# Reading a Binder Against an Alkaliphilus Phosphoesterase

Target, a phosphoesterase from Alkaliphilus (possibly one domain of it): MKIGVIGDSHQVYQNIKAAMENLKDVELIIHTGDHYEDLVFIRRTYNIEAIGVKGNCDYTGEDEIITTINGRNFFICHGDHYNVKFNLFDLYNKAKELRADVAIFGHTHIPFNRIEGNILFINPGSISYPRGSSSKCCCILELGRDINVKHMTI

Starting binder, an 89-residue minibinder: LSERERRELMREFRSYSEQAARIMERLEEGEEGAEELMRELDELYEKLEKVSKKLGESPEVRDFFRFQMAHQDIQYERAERMFEKKREQ

This is the structural model for those sequences.
Amino acid sequence: MKIGVIGDSHQVYQNIKAAMENLKDVELIIHTGDHYEDLVFIRRTYNIEAIGVKGNCDYTGEDEIITTINGRNFFICHGDHYNVKFNLFDLYNKAKELRADVAIFGHTHIPFNRIEGNILFINPGSISYPRGSSSKCCCILELGRDINVKHMTI
Amino acid sequence: LSERERRELMREFRSYSEQAARIMERLEEGEEGAEELMRELDELYEKLEKVSKKLGESPEVRDFFRFQMAHQDIQYERAERMFEKKREQ
Repeated sequence: MKIGVIGDSHQVYQNIKAAMENLKDVELIIHTGDHYEDLVFIRRTYNIEAIGVKGNCDYTGEDEIITTINGRNFFICHGDHYNVKFNLFDLYNKAKELRADVAIFGHTHIPFNRIEGNILFINPGSISYPRGSSSKCCCILELGRDINVKHMTI
Repeated sequence: LSERERRELMREFRSYSEQAARIMERLEEGEEGAEELMRELDELYEKLEKVSKKLGESPEVRDFFRFQMAHQDIQYERAERMFEKKREQ
């Protein structure tokens, strides 16, 4: 099962379209917020299953998603409520409490892929406003025996 | 490390990482004094490295703080590149 992960798109629809060209083969889109309206755009424009959370710039949407995908527990948030710009203490503690297998967050605009405490932590980066000199990016999760993560420059 | 020492070092790590993040935001916003801000960030990062190294002496938390430092390292590298780019302008 292939899952596309996008975040911090900030209503830059041209960049959303570019990202989706790299994500045509995915069965599900996960959006980490900023902006929740971009999820609606993706869902309608590409007729694809998409789930997502509201970010700190959003007024609508769920704060968090906790769900099982392909037999794995996913925790999906924007990350602002867990102060991920400071450090990953609160995010880690919440993911452990939830017994997550995968924790997906955004907000920092920095791609991240690390395992700690048997939890895979993923940030797709930003397809619109990468910080510093980093590239616009998103990622694909392949769920099989293992979880393979590939970050892609847009 | 005693439990008390470990808790104090963990509090220091959280404090330094918060201070570093606030400086990085000011650098991104283009505040005047970017050279002084970067110097302050360098000092905070040195403190983070020292605290992380001491915490790494405790097997119970070593991997956790390596994970935390991985996040801090990436943000610091971005701040350095951003500062270098501003100097070229």

Every structure and outcome here is a computed prediction; nothing has been measured.

The target site is a greasy patch with a charged rim. Phe86, Leu88, Phe89 and Tyr92 come from a helix, and Phe112 and Phe121 from strands, alongside Arg114 and Glu116. Loops add Asn87, Ile110, Arg131 and Gly132. The binder meets this surface with helices 1 and 3. Each variant below is compared with the template, the best design so far.

## 1. Q68N + I74P

Q: On the binder's helix 3, the Gln68 side chain hydrogen-bonds to the backbone of target Leu88 and packs against Leu88 and Phe89, while Ile74 rests on Ile110 and Phe112. Does the Q68N + I74P variant bind the target more tightly than the template does?

A: No, it is predicted to bind far less tightly, so the template stays. The model finds no reliable placement for either new residue. Proline disfavors the middle of a helix, which may matter here, but the two changes can't be separated.

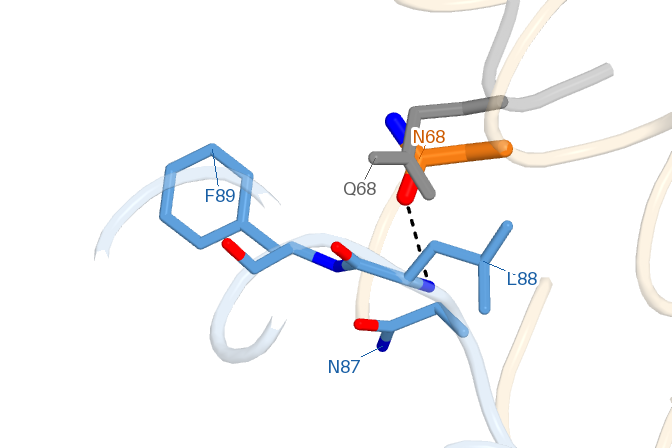
Close-up of Q68N, with the old side chain gray, the new one orange and target residues Asn87, Leu88 and Phe89 blue. Dashes in these pictures mark polar contacts in a single prediction; the description keeps to bonds found in a majority of the models.

## 2. E18Q + Q75L

Q: Glu18, on helix 1, packs against target Phe86; Gln75, on helix 3, only grazes Lys85 and Ile110. Could you check whether E18Q + Q75L gives the target a stronger partner than the template?

A: No, a much weaker one is expected, and the template is kept. The variant's docking is too uncertain to read contacts from, and the old contacts alone don't explain so large a drop.

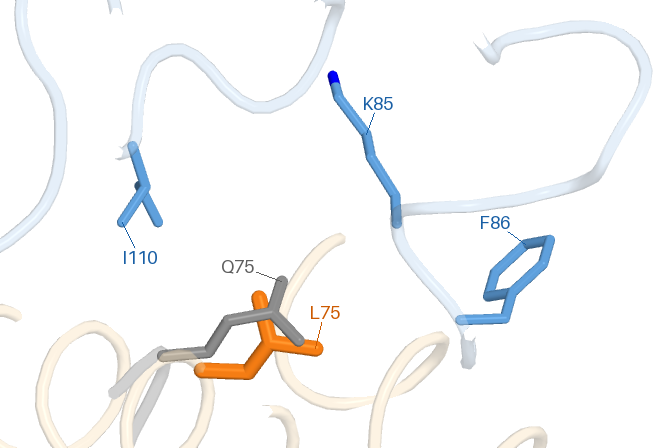
Close-up of Q75L, with target residues Lys85, Phe86 and Ile110.

## 3. R22Q

Q: Arg22 sits on helix 1 at the edge of the interface, just reaching target Phe86. Is R22Q something I'd regret ordering, binding-wise?

A: Not really; predicted binding is about unchanged, and the template stays as it is. Gln22 makes no lasting contact with the target. Arg22 had little contact to lose, which probably explains the small effect. Elsewhere, binder Arg78 now lies near target Arg131, two like charges close together.

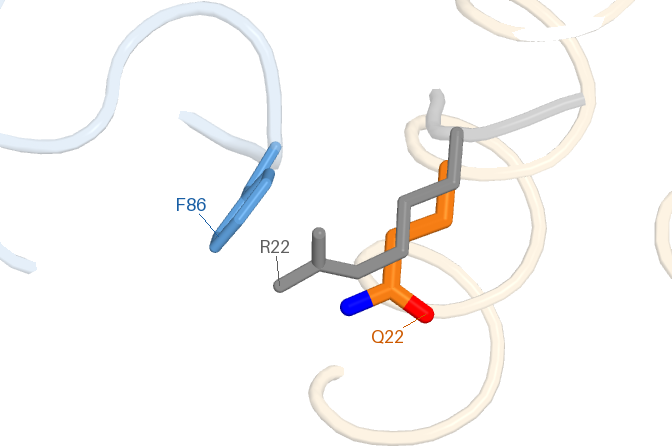
Close-up of R22Q, with target residue Phe86.

## 4. R14Q + F67Y

Q: Arg14, on helix 1, packs on target Phe89 and forms a salt bridge with Asp90. Phe67, on helix 3, fills a pocket lined by Leu88, Phe112, Arg114, Glu116 and Phe121. Does R14Q + F67Y make this a better or a worse binder?

A: A much worse one, by prediction, so neither change is carried forward. No dependable pose emerges. Glutamine has no charge to pair with Asp90, and tyrosine brings a polar hydroxyl to a largely greasy pocket; either could contribute.

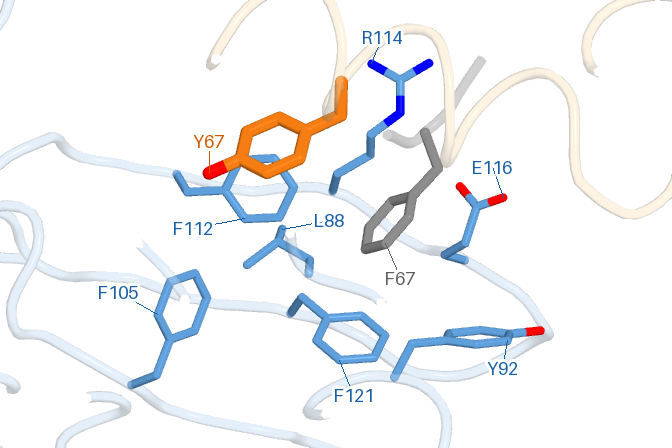
Close-up of F67Y, with target residues Leu88, Tyr92, Phe105, Phe112, Arg114, Glu116 and Phe121.

## 5. E18F + R78Y

Q: Glu18 again packs on target Phe86. Arg78, on helix 3, packs on Ile110 and Arg131 and hydrogen-bonds to Ser134. Is this a worse binder after E18F + R78Y than the template is?

A: Yes, it is modelled as binding far worse, and the template is unchanged. The new side chains can't be placed with confidence. Tyrosine lacks arginine's charge and reach, but the pair doesn't show which change does the harm.

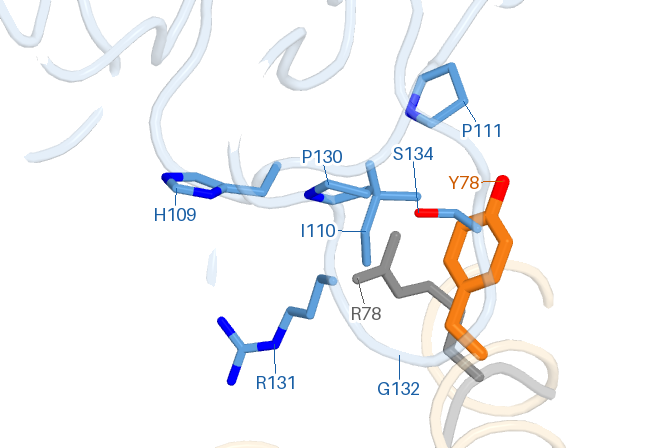
Close-up of R78Y, with target residues His109, Ile110, Pro111, Pro130, Arg131, Gly132 and Ser134.

## 6. F67I + M82L

Q: Phe67 occupies the same pocket of Leu88, Phe112, Arg114, Glu116 and Phe121, while Met82, farther along helix 3, hardly meets target Gly132. Does the F67I + M82L variant lose affinity for the target?

A: Yes, a large loss is predicted, and the template holds. The modelled pose is unreliable. Isoleucine is smaller than phenylalanine and has no aromatic ring, so it may fill the pocket poorly, though M82L is not ruled out as a contributor.

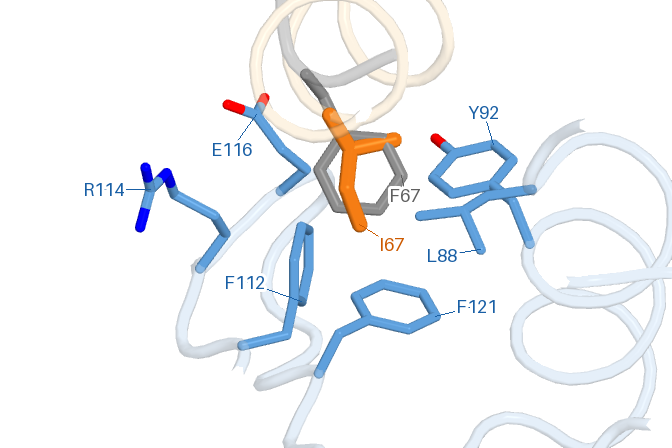
Close-up of F67I, with target residues Leu88, Tyr92, Phe112, Arg114, Glu116 and Phe121.

## 7. E18L + Q72R

Q: Glu18 packs on target Phe86, and the Gln72 side chain, on helix 3, hydrogen-bonds to that same residue's backbone. Does the E18L + Q72R variant bind more tightly than the template?

A: No, far less tightly according to the prediction; the template remains. The model doesn't settle on a clear arrangement. Arginine is longer than glutamine and charged, so it may not fit the same spot, but E18L could equally be involved.

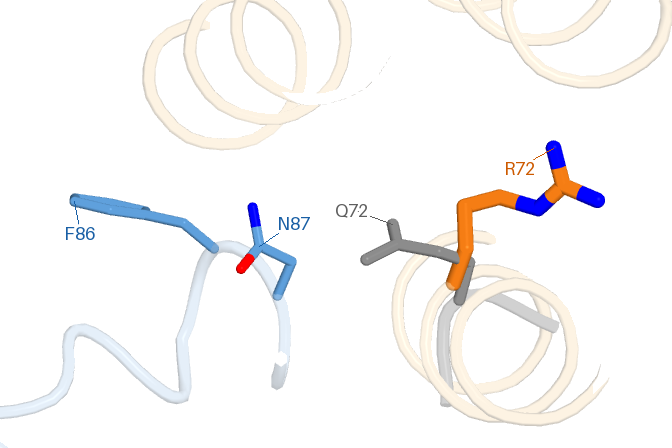
Close-up of Q72R, with target residues Phe86 and Asn87.

## 8. E18R + H71F

Q: Glu18 packs on target Phe86. On helix 3, the His71 side chain hydrogen-bonds to the backbone of Val84 and packs on Asn87, Leu88 and Phe112. Would E18R + H71F give the target a stronger partner?

A: No, a much weaker one is predicted, and the template stands. Arg18 still packs on Phe86, and Phe71 still packs on Asn87, Leu88 and Phe112. What disappears is the hydrogen bond to Val84, which a phenylalanine side chain can't make. That is a plausible cause, though E18R also reverses a charge.

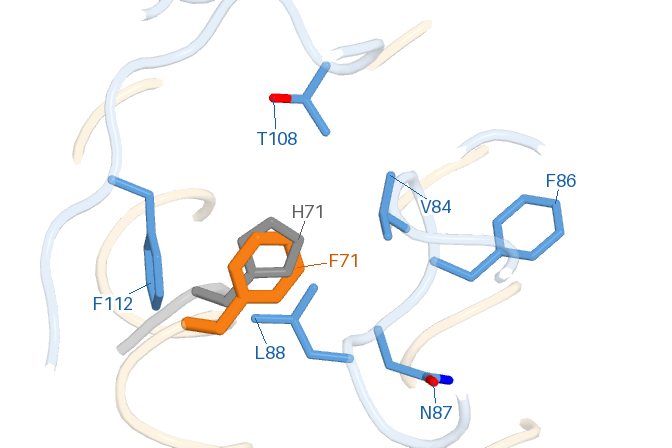
Close-up of H71F, with target residues Val84, Phe86, Asn87, Leu88, Thr108 and Phe112.

## 9. D73A

Q: Asp73 is on helix 3 but has no steady contact with the target. Would I regret ordering D73A?

A: Probably; predicted binding gets far worse, and Asp73 is kept. The variant has no trustworthy pose, and the contacts don't explain why losing this residue costs so much.

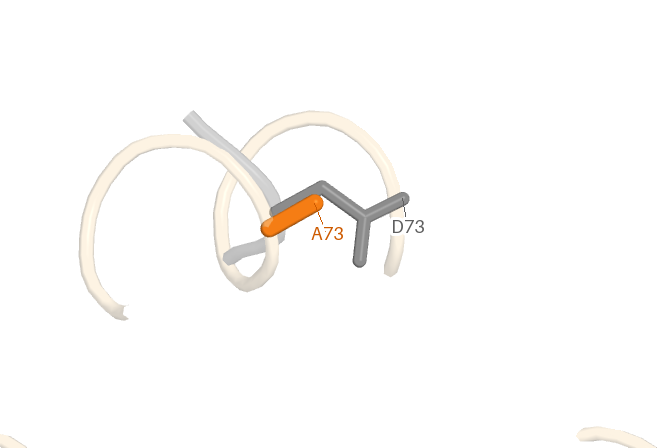
Close-up of D73A, where no target residue is close enough to be drawn.

## 10. D63S + F65M

Q: Near the start of helix 3, Asp63 lies at the fringe of target Glu116, and Phe65 packs on Phe89. Does D63S + F65M turn this into a better or a worse binder?

A: A better one, by prediction, and both changes join the template. Ser63 now hydrogen-bonds to Glu116, where aspartate had placed a second negative charge nearby; easing that repulsion may help. Met65 has no steady contact, but binder Met10 now packs on Phe89. Phe64 packs on Glu116 and hydrogen-bonds to it through its own backbone. The pair shares the credit.

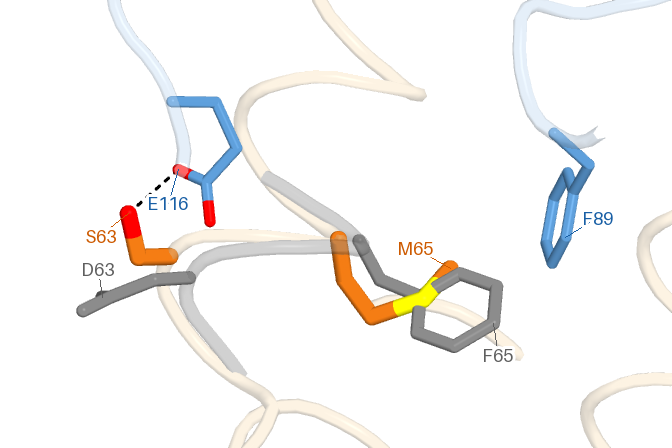
Close-up of D63S and F65M, with target residues Phe89 and Glu116.

## 11. I74W

Q: In the updated template, Ile74 packs on target Ile110. Is the binder worse after I74W?

A: Yes, it is expected to bind worse, and isoleucine stays. Trp74 still packs on Ile110, so the contact list shows no clear loss. Tryptophan is much bulkier, and the space here may not suit it.

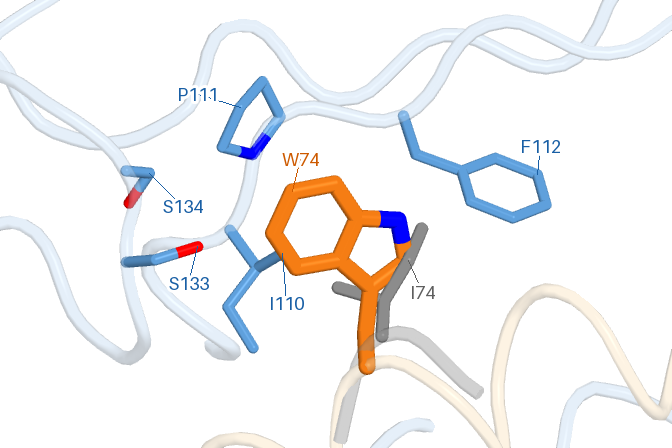
Close-up of I74W, with target residues Ile110, Pro111, Phe112, Ser133 and Ser134.

## 12. S63V

Q: Ser63, now part of the template, hydrogen-bonds to target Glu116. Does the S63V variant lose affinity?

A: Yes, a large loss is predicted, and serine is retained. Val63 packs on Glu116, but its nonpolar side chain can't hydrogen-bond, which likely leaves the charged residue poorly matched.

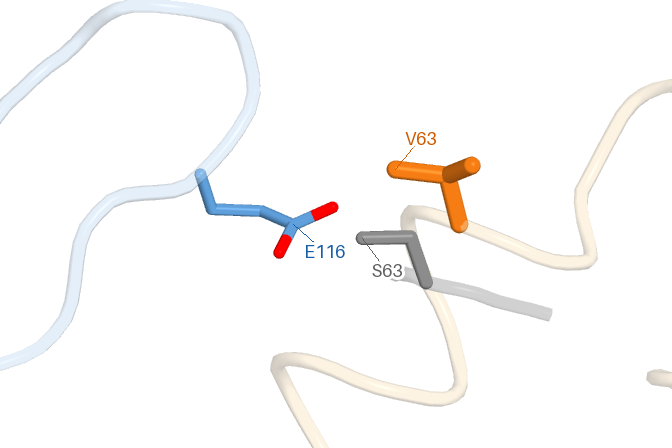
Close-up of S63V, with target residue Glu116.

## 13. E18T + R78W

Q: Glu18 packs on target Phe86. Arg78 packs on Ile110, Arg131 and Gly132, with its positive charge close to that of Arg131. Does the E18T + R78W variant bind more tightly than the template?

A: No, about equally tightly by prediction, so the template doesn't change. Thr18 still packs on Phe86, and Trp78 keeps only the contact with Arg131. Removing the like charge may offset the lost contacts, but the pair leaves this open.

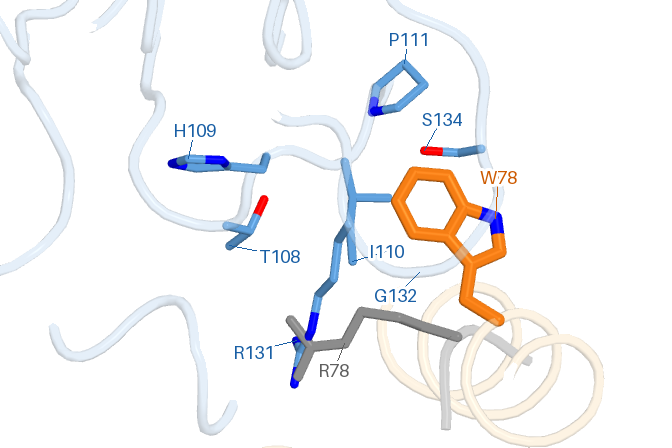
Close-up of R78W, with target residues Thr108, His109, Ile110, Pro111, Arg131, Gly132 and Ser134.

## 14. A70P

Q: Ala70, in helix 3, packs on target Arg114. Could A70P make a stronger partner?

A: No, a far weaker one is predicted, and alanine stays. Pro70 still packs on Arg114, but its neighbors shift: Phe64 loses Glu116, Phe67 loses Tyr92 and His71 loses Asn87, while Gln68 gains Asn87. Proline tends to disrupt helices, which probably disturbs this whole face.

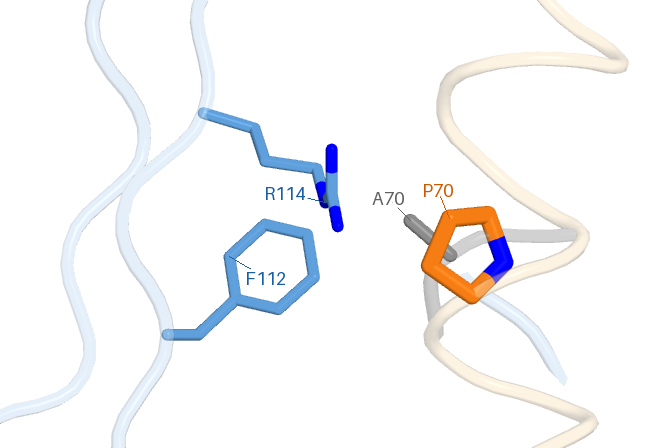
Close-up of A70P, with target residues Phe112 and Arg114.

## 15. R78A

Q: Arg78 is still in the template, packing on target Ile110, Arg131 and Gly132 with its charge near Arg131's. Is R78A a change to regret?

A: No, it is predicted to improve binding, and it enters the template. Ala78 only brushes those three residues, while binder Arg81 now packs on Gly132. Relief from the repulsion with Arg131 is the likely gain. R78W also removed the charge without a predicted benefit, but it is bulky and came with E18T.

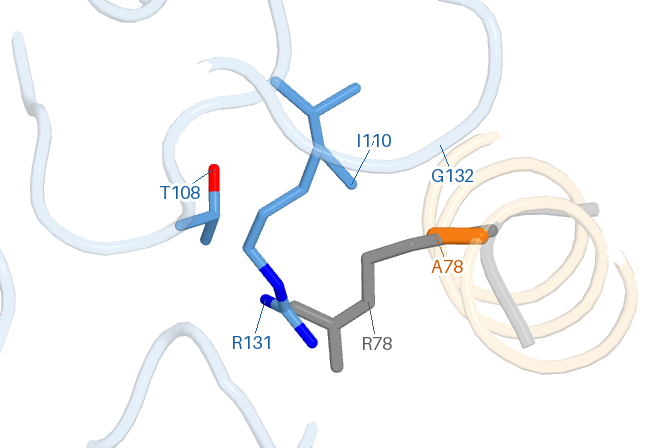
Close-up of R78A, with target residues Thr108, Ile110, Arg131 and Gly132.

## 16. A21W + F64R

Q: Ala21, on helix 1, packs on target Phe86. Phe64, on helix 3, packs on Phe89, Tyr92 and Glu116, and its backbone hydrogen-bonds to Glu116. Is A21W + F64R a better or a worse binder?

A: A worse one, by prediction; neither change is kept. Trp21 spreads over Lys85, Phe86 and Arg131, and Arg64 keeps Tyr92, Glu116 and the backbone hydrogen bond but loses Phe89. Gains by Glu28, Met65 and Ile74 don't make up for it. Trading an aromatic ring for a charge beside Phe89 may be the cost, though A21W could share the blame.

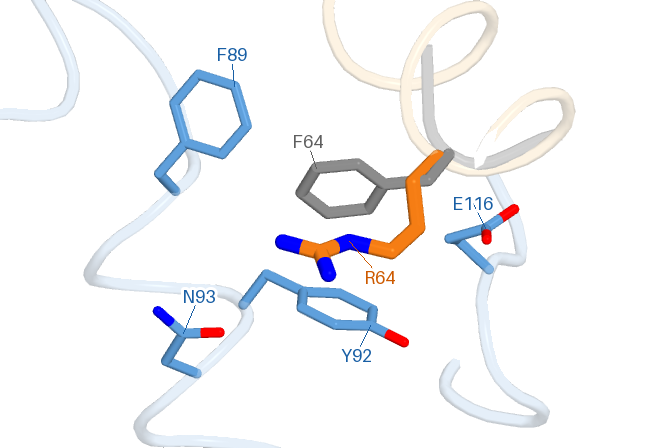
Close-up of F64R, with target residues Phe89, Tyr92, Asn93 and Glu116.

## 17. M10Q

Q: Met10, on helix 1, packs on target Phe89. Does the M10Q variant lose affinity?

A: No, affinity is predicted to be about the same, and methionine stays in the template. Gln10 also packs on Phe89. The two side chains are similar in length, which may be enough at this spot.

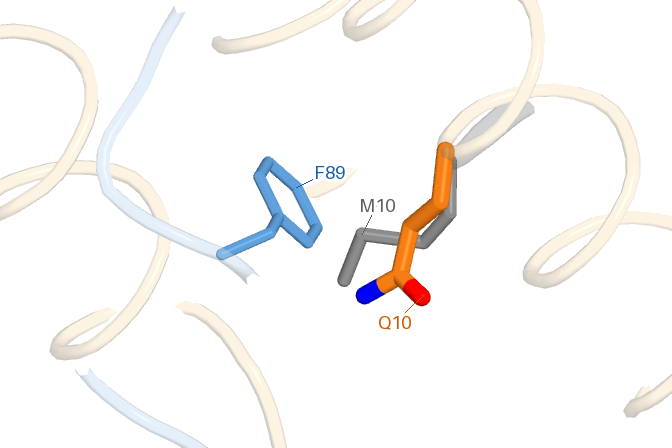
Close-up of M10Q, with target residue Phe89.

## What this target wants from a binder

The best design carries D63S, F65M and R78A, and is predicted to bind far better than the start: LSERERRELMREFRSYSEQAARIMERLEEGEEGAEELMRELDELYEKLEKVSKKLGESPEVRSFMRFQMAHQDIQYEAAERMFEKKREQ

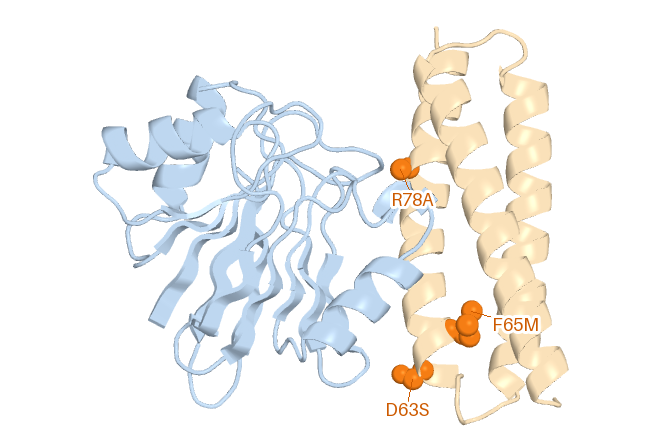
The whole final complex, with the target pale blue, the binder pale orange and the side chains that differ from the start shown as orange spheres.

The predictions favor a helix 3 that stays intact and carries most of the interface. Position 67 appears to want phenylalanine in its pocket: tyrosine and isoleucine both coincide with large losses, though each came with another change. Phe64 offers an aromatic surface to Phe89 and Tyr92. Gln68, His71 and Gln72 each use a side chain to hydrogen-bond to the target's backbone, and every variant that altered one fared far worse, always alongside a second change.

The clearest lessons come from single changes. Facing Glu116, position 63 favors a small polar serine over greasy valine. Position 74 favors isoleucine over bulky tryptophan, and position 70 rejects proline. Near Arg131, position 78 does better with small, neutral alanine than with arginine; in the final model, Glu28 forms a salt bridge with Arg131 instead. Asp73 is worth keeping, for reasons the contacts don't reveal.

On helix 1, Arg14 pairs with Asp90, and Ser17 hydrogen-bonds to Asn87. Positions 10 and 22 look tolerant of glutamine. Position 18 remains unclear, because it was only ever changed together with another residue. What to avoid, then, is proline within helix 3, positive charge crowding Arg131, and a greasy side chain in place of the serine at Glu116.